The starting design was a helical minibinder of 92 residues, set against a bacterial Thoeris protein, the ThsB TIR-like domain-containing protein. All structures and binding effects described here were computed, and none was measured.

Target sequence: MKKKIFVSFDFDNDKKLKDFIIGQSRLPDSPFEVIDNSLKEAAPERDWEVKANTAIKRSDIVIVMVGPQTYRAGGVLKEIKMARDADKKVVQVIGYKDGNYTAVPGAGQLYRWNWENLKKLLS

Starting sequence: MSEKERFKELIEELKKLRKEDPSKFAEKVEKALRKLARRLERRAKRTGSKEDAELAEMIKKYIDLLSADMLLGMIVYIVKKAGKDKGLDLTQ

Backbone model:
Amino acid sequence: MKKKIFVSFDFDNDKKLKDFIIGQSRLPDSPFEVIDNSLKEAAPERDWEVKANTAIKRSDIVIVMVGPQTYRAGGVLKEIKMARDADKKVVQVIGYKDGNYTAVPGAGQLYRWNWENLKKLLS
Amino acid sequence: MSEKERFKELIEELKKLRKEDPSKFAEKVEKALRKLARRLERRAKRTGSKEDAELAEMIKKYIDLLSADMLLGMIVYIVKKAGKDKGLDLTQ
């Protein structure tokens, strides 16, 4: 049974990383599927919080994708609060191969995005 | 062999390398993406495709920034987005 993940990311800087995560989720042996982000992305801006909260409640785990500005991204911080309010497990992962990034407050343990960690977190 | 079958073979090879030899996994993922970028650039010039040109530029932007596992996801994304019309040969 595949885990359903909600991906929280800094939209202004890291939005393509979500597309690559969705790409990986389409591999036959993927342990996860991504909650339907196309409906969220099509939503009017005034409704994004309602749609994000609904998607978070449907998820098994919330994954924060960490980039250079994620620790201060207001939308990410709101989604973490939604996840905590819904008693959802939150972790954070780095998809970039180099550099040091500030861990996001309240987003749980920080991992690198690699196959070993994906199996551990999502299998 | 069809393009779909070649893609499946590449993916299976990459999954094996990911387990057995992570540095070779990274090298092969990057090589596949560089080949894909060149093919997208050539197709963009031939057809005028703005999407192919944009995907090639996306590869150049991220290939040196993302982990090999993230880059594997990029390959799948691009093949789905660009490959539905005509063959992008990712194998050698």

The binder's third and fourth helices gathered around target Phe20, while the loop between them ran along target Gly95 to Lys97. Binder Leu66 and Met70 lay against a hydrophobic patch that included target Leu17 and Phe20, and the first helix reached target Leu27, Asp29 and Trp115. Each mutant was compared with the parent sequence, meaning the best design up to that point.

## L65Q

Binder Leu65, in the third helix, shared a backbone hydrogen bond with target Lys97. Glutamine here was predicted to be neutral and was not adopted. The bond persisted, suggesting that this position contributed mainly through its backbone.

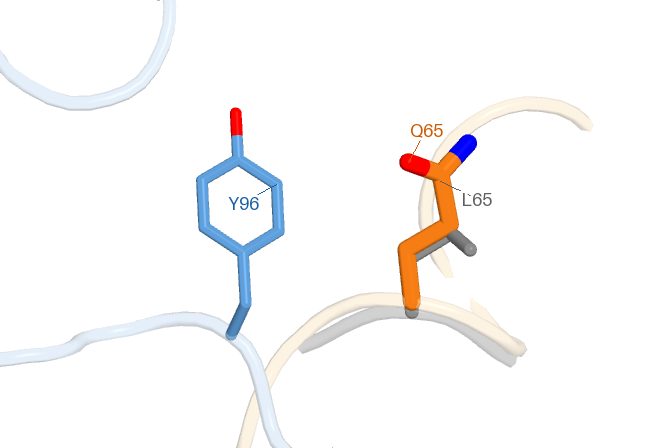
L65Q beside target Tyr96, with the old side chain in gray, the new one in orange and the target in blue. In every panel, a dashed line is a polar contact in that particular model; the text counts only contacts that most of the models share.

## D69K

Asp69, in the binder's fourth helix, rested against target Asn114. The lysine mutant ranked lower than the parent sequence. It kept that contact and added a backbone hydrogen bond to target Gln24, but neighboring binder Ser67 lost its bond to target Trp113. The longer, oppositely charged side chain may have shifted the loop.

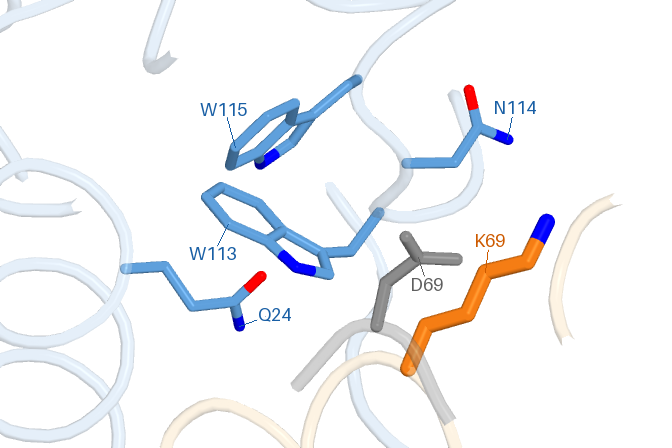
D69K with target Gln24, Trp113, Asn114 and Trp115.

## R18K

In the binder's first helix, Arg18 lay against target Trp115. With lysine in its place, the design scored far below the parent sequence. Lys18 only grazed the tryptophan. Since the charge was conserved, the loss probably reflected arginine's longer reach and flat guanidinium group, which suits an aromatic ring.

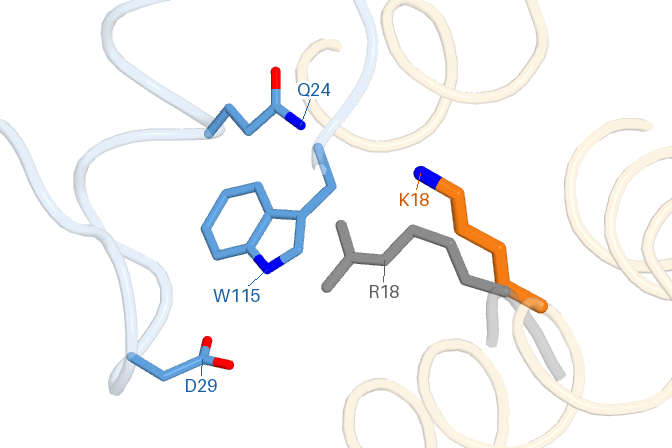
R18K near target Gln24, Asp29 and Trp115.

## L66E

The binder's loop residue Leu66 nestled among target Leu17, Phe20 and Tyr96. Glutamate was predicted to be strongly deleterious. It retained only Tyr96, and binder Tyr77 also parted from target Phe20. A carboxylate is costly to bury and was presumably ill suited to this nonpolar patch.

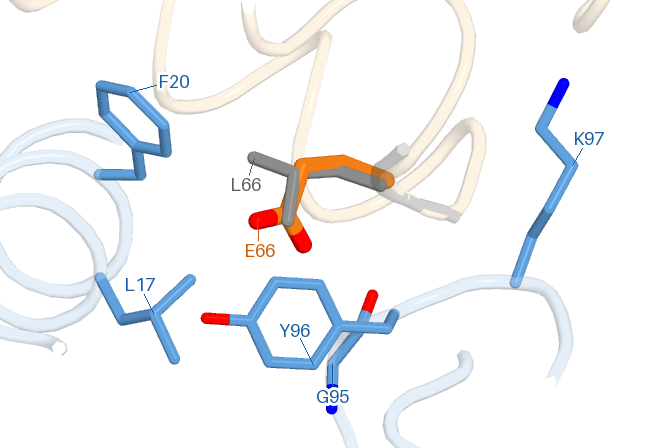
L66E with target Leu17, Phe20 and Tyr96.

## V76L

Binder Val76, in the fourth helix, touched target Gly23 and Leu27. The leucine mutant ranked about level with the parent sequence, which was retained. Leu76 kept both partners, although binder Ile11 and Leu72 no longer met target Leu27, and binder Lys15 lost its packing against target Asp29. This edge of the interface seemed to tolerate some rearrangement.

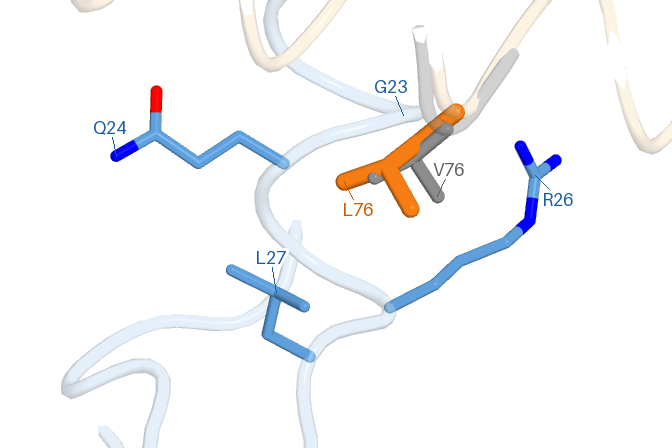
V76L alongside target Gly23, Gln24, Arg26 and Leu27.

## G73F

Gly73, in the binder's fourth helix, made only glancing contact with target Phe20, Gly23 and Gln24. The phenylalanine mutant underperformed in silico. Its ring reached target Gln24, Trp113 and Trp115, but first-helix contacts were lost, including that of binder Arg18 with Trp115. The added bulk may have displaced more useful packing than it supplied.

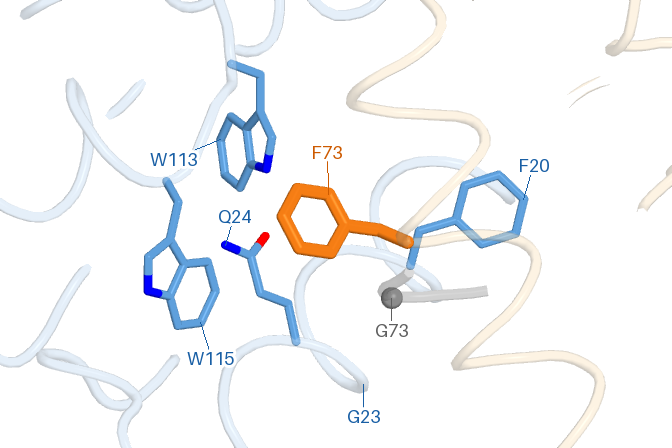
G73F among target Phe20, Gly23, Gln24, Trp113 and Trp115.

## M74Y

Binder Met74, also in the fourth helix, leaned on target Phe20. Tyrosine made the design much less likely to bind, by the model. Tyr74 still touched Phe20, but binder Met58 no longer did, and the salt bridge from binder Glu30 to target Lys97 disappeared. The rigid ring possibly crowded the helices around Phe20.

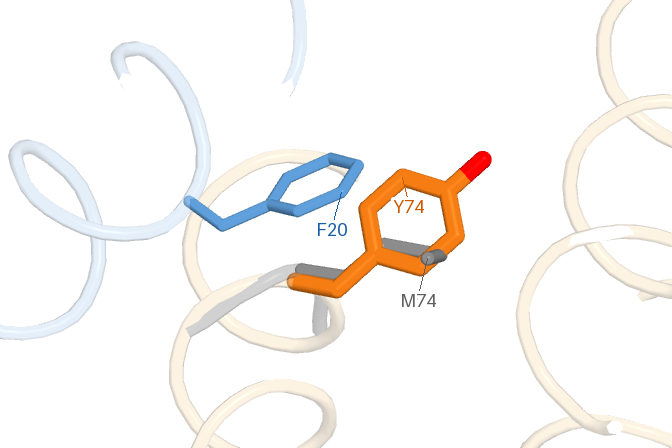
M74Y beside target Phe20.

## M74Q

The same binder methionine, against target Phe20, was next changed to glutamine. This mutant ranked far lower than the parent sequence. The Phe20 contact survived, and only the bond from binder Ser67 to target Trp113 was lost, so the contacts explained little. A polar amide may have been unfavorable in these nonpolar surroundings.

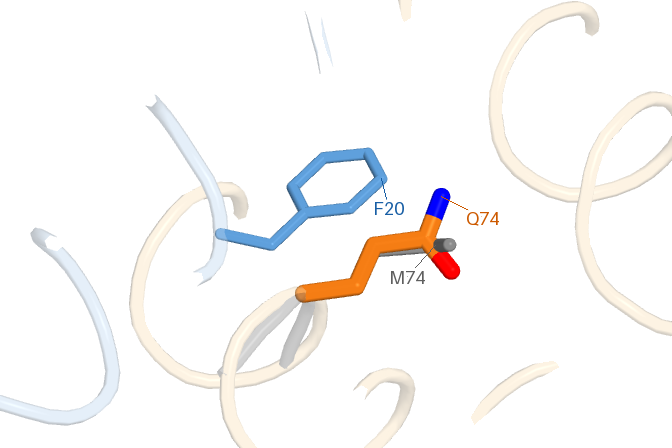
M74Q with target Phe20.

## M74A

Alanine removed most of the side chain with which binder Met74 met target Phe20. The mutation was predicted to be neutral and was not carried forward. Ala74 still touched Phe20, and binder Asp69 gained contact with target Trp113. The position apparently accepted a small or flexible nonpolar residue more readily than a polar or aromatic one.

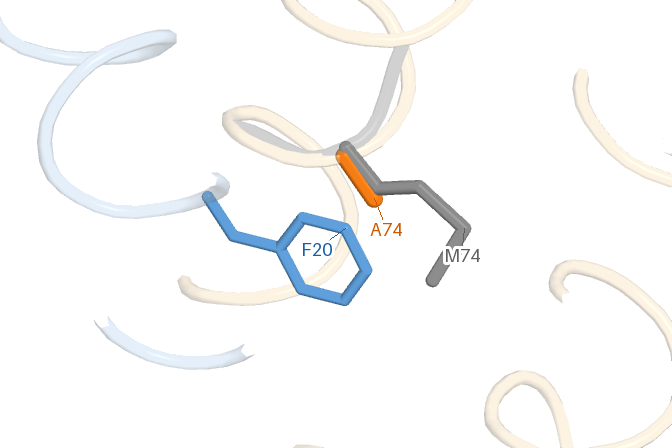
M74A next to target Phe20.

## R18F

Binder Arg18, the partner of target Trp115, was replaced with phenylalanine. The mutant scored below the parent sequence. Phe18 found no stable contact with the target, so an aromatic ring did not appear to substitute for arginine's long, flat-ended side chain.

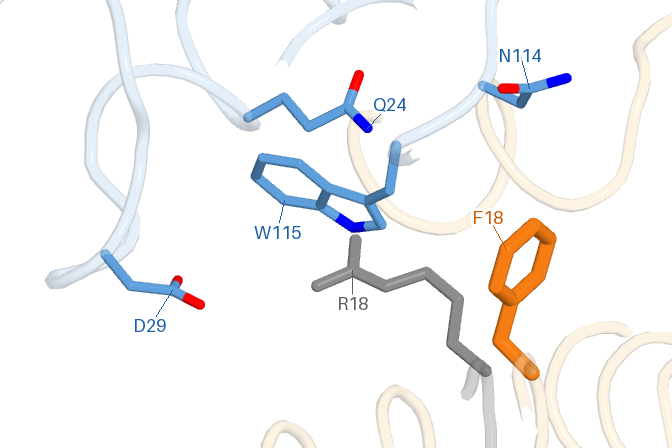
R18F near target Gln24, Asp29, Asn114 and Trp115.

## L66S

Serine replaced binder Leu66, which had contacted target Leu17, Phe20 and Tyr96. The design underperformed by a wide margin in silico. Ser66 merely brushed the patch, and binder Tyr77 lost its hold on target Lys16 and Phe20. Serine is uncharged, which pointed to lost hydrophobic packing as the fault it shared with glutamate.

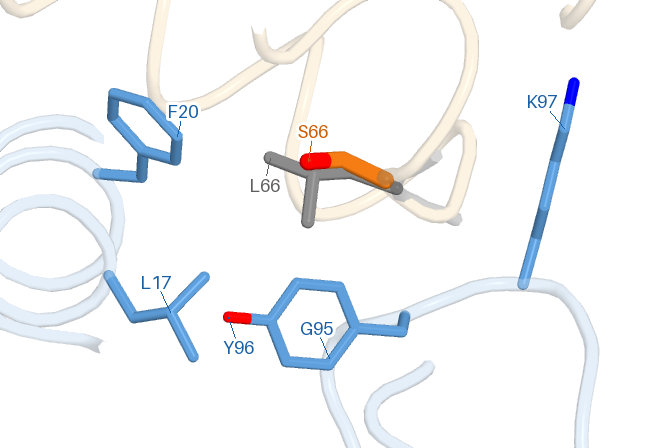
L66S with target Leu17, Phe20 and Gly95 to Lys97.

## S67E

Ser67, in the binder's loop, was hydrogen-bonded to the backbone of target Gly95 and Trp113. The glutamate mutant ranked higher and became the parent sequence. Glu67 kept the backbone-to-backbone bond with Gly95, lay against target Gly95 and Lys97, and formed a salt bridge with target Arg112. Binder Asp69 also gained contact with target Trp115. The new charge pair probably outweighed the loss of serine's side-chain bonds.

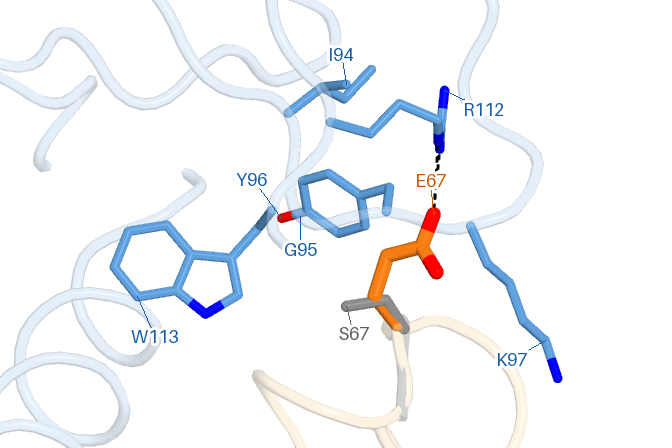
S67E among target Gly95, Lys97, Arg112 and Trp113.

## L66Q

With Glu67 now in the binder, its Leu66 still sat against target Leu17, Phe20 and Tyr96. Mutation to glutamine was predicted to be highly deleterious. Gln66 traded that packing for a hydrogen bond to the backbone of target Gly95, while Glu67 lost its own contacts with Gly95. As with glutamate and serine, a polar group seemed unable to replace leucine.

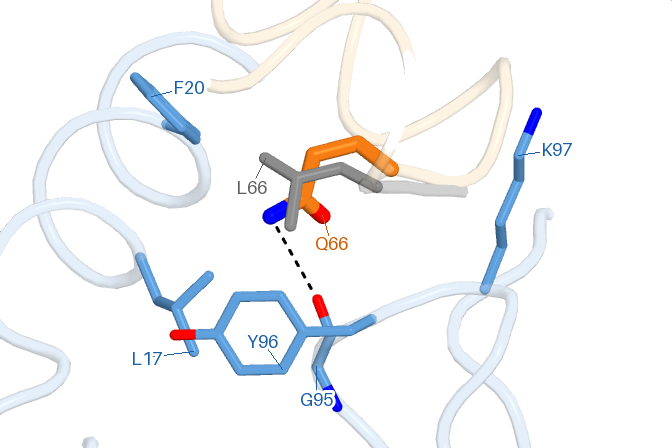
L66Q beside target Leu17, Phe20 and Gly95 to Lys97.

## M70F

Binder Met70, in the fourth helix, fitted among target Leu17, Phe20, Ile21, Gly95 and Trp113. Phenylalanine left the design less likely to bind, by the model. The ring kept all these partners and added target Met65, so the contacts did not explain the decline. Flexible methionine may have fitted with less strain.

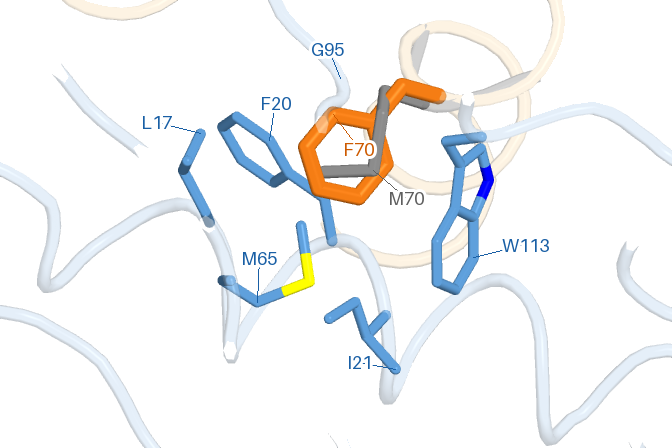
M70F with target Leu17, Phe20, Ile21, Met65, Gly95 and Trp113.

## L65K

Binder Leu65, bonded through its backbone to target Lys97, was changed to lysine. The mutant scored on a par with the parent sequence and was set aside. The bond again survived, supporting the inference that the side chain mattered little here.

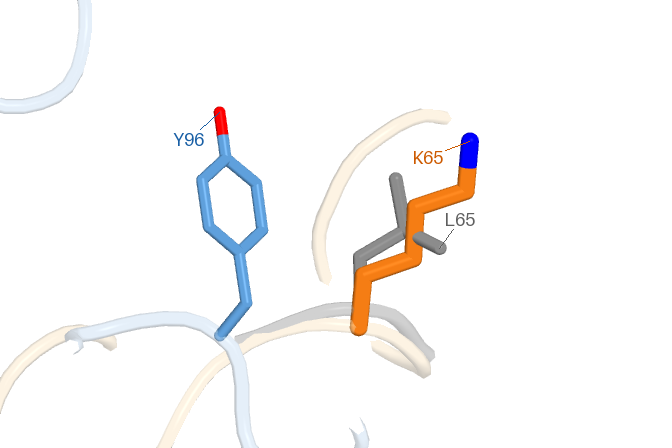
L65K near target Tyr96.

## K19E

Lys19, in the binder's first helix, had no lasting contact with the target. Glutamate was predicted to be beneficial, and the mutation joined S67E in the parent sequence. Glu19 formed a hydrogen bond with target Trp115 and a salt bridge with target Lys119. Reversing the charge likely turned an idle, perhaps repulsive, position into an attractive one.

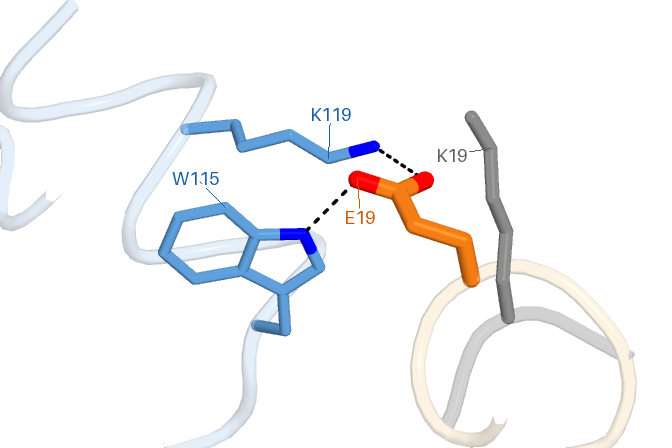
K19E with target Trp115 and Lys119.

## Y77P

Binder Tyr77, in the fourth helix, was hydrogen-bonded to target Lys16 and rested on target Asp19 and Phe20. The proline mutant ranked far lower than the parent sequence. Pro77 scarcely reached target Asp19 and Gly23, and binder Lys80 lost contact with target Arg26. Besides removing the ring and hydroxyl, proline lacks a backbone amide hydrogen and may have distorted the helix.

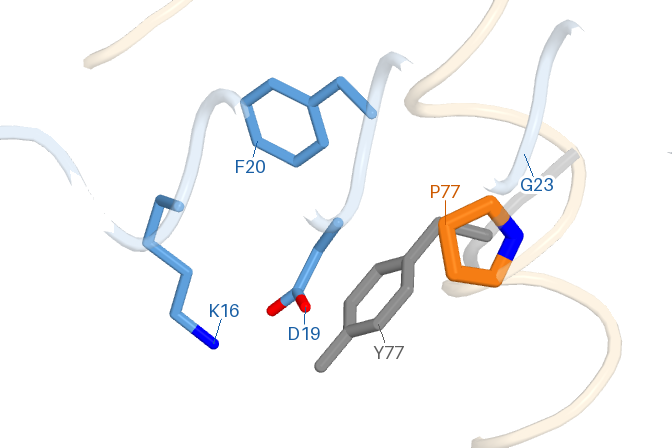
Y77P alongside target Lys16, Asp19, Phe20 and Gly23.

## The final design and the target's preferences

The best design carried S67E+K19E. It outperformed the starting design in silico, and its interface was predicted with confidence.

Final sequence: MSEKERFKELIEELKKLREEDPSKFAEKVEKALRKLARRLERRAKRTGSKEDAELAEMIKKYIDLLEADMLLGMIVYIVKKAGKDKGLDLTQ

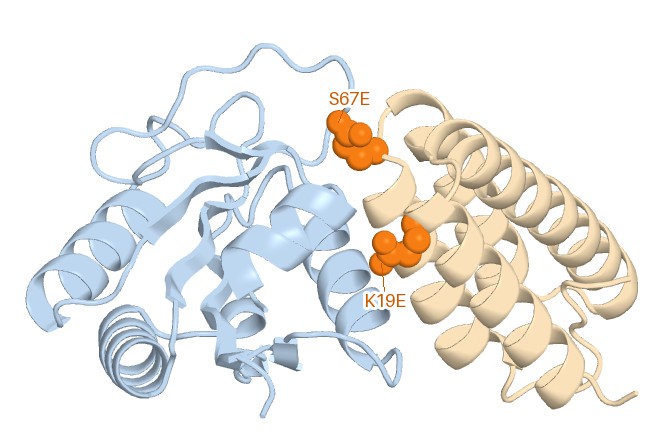
The final complex, with the target in pale blue, the binder in pale orange and the S67E+K19E side chains as orange spheres.

The predictions favored a nonpolar center around target Leu17 and Phe20, supplied by leucine at binder position 66 and methionine at 70 and flanked by tyrosine at 77. Beyond this center, they favored arginine at binder position 18 against target Trp115, and glutamates at 67 and 19 facing target Arg112 and Lys119, respectively. Other binder positions allowed some freedom: 65 accepted glutamine or lysine, 76 leucine and 74 alanine.

The changes to avoid in the binder, by the model, were polar residues at 66, glutamine or tyrosine at 74, phenylalanine at 70 or 73, lysine at 69, proline at 77, and lysine or phenylalanine at 18. Overall, the predictions favored preserving the hydrophobic fit without adding aromatic bulk, and pairing the target's nearby basic residues with acidic side chains.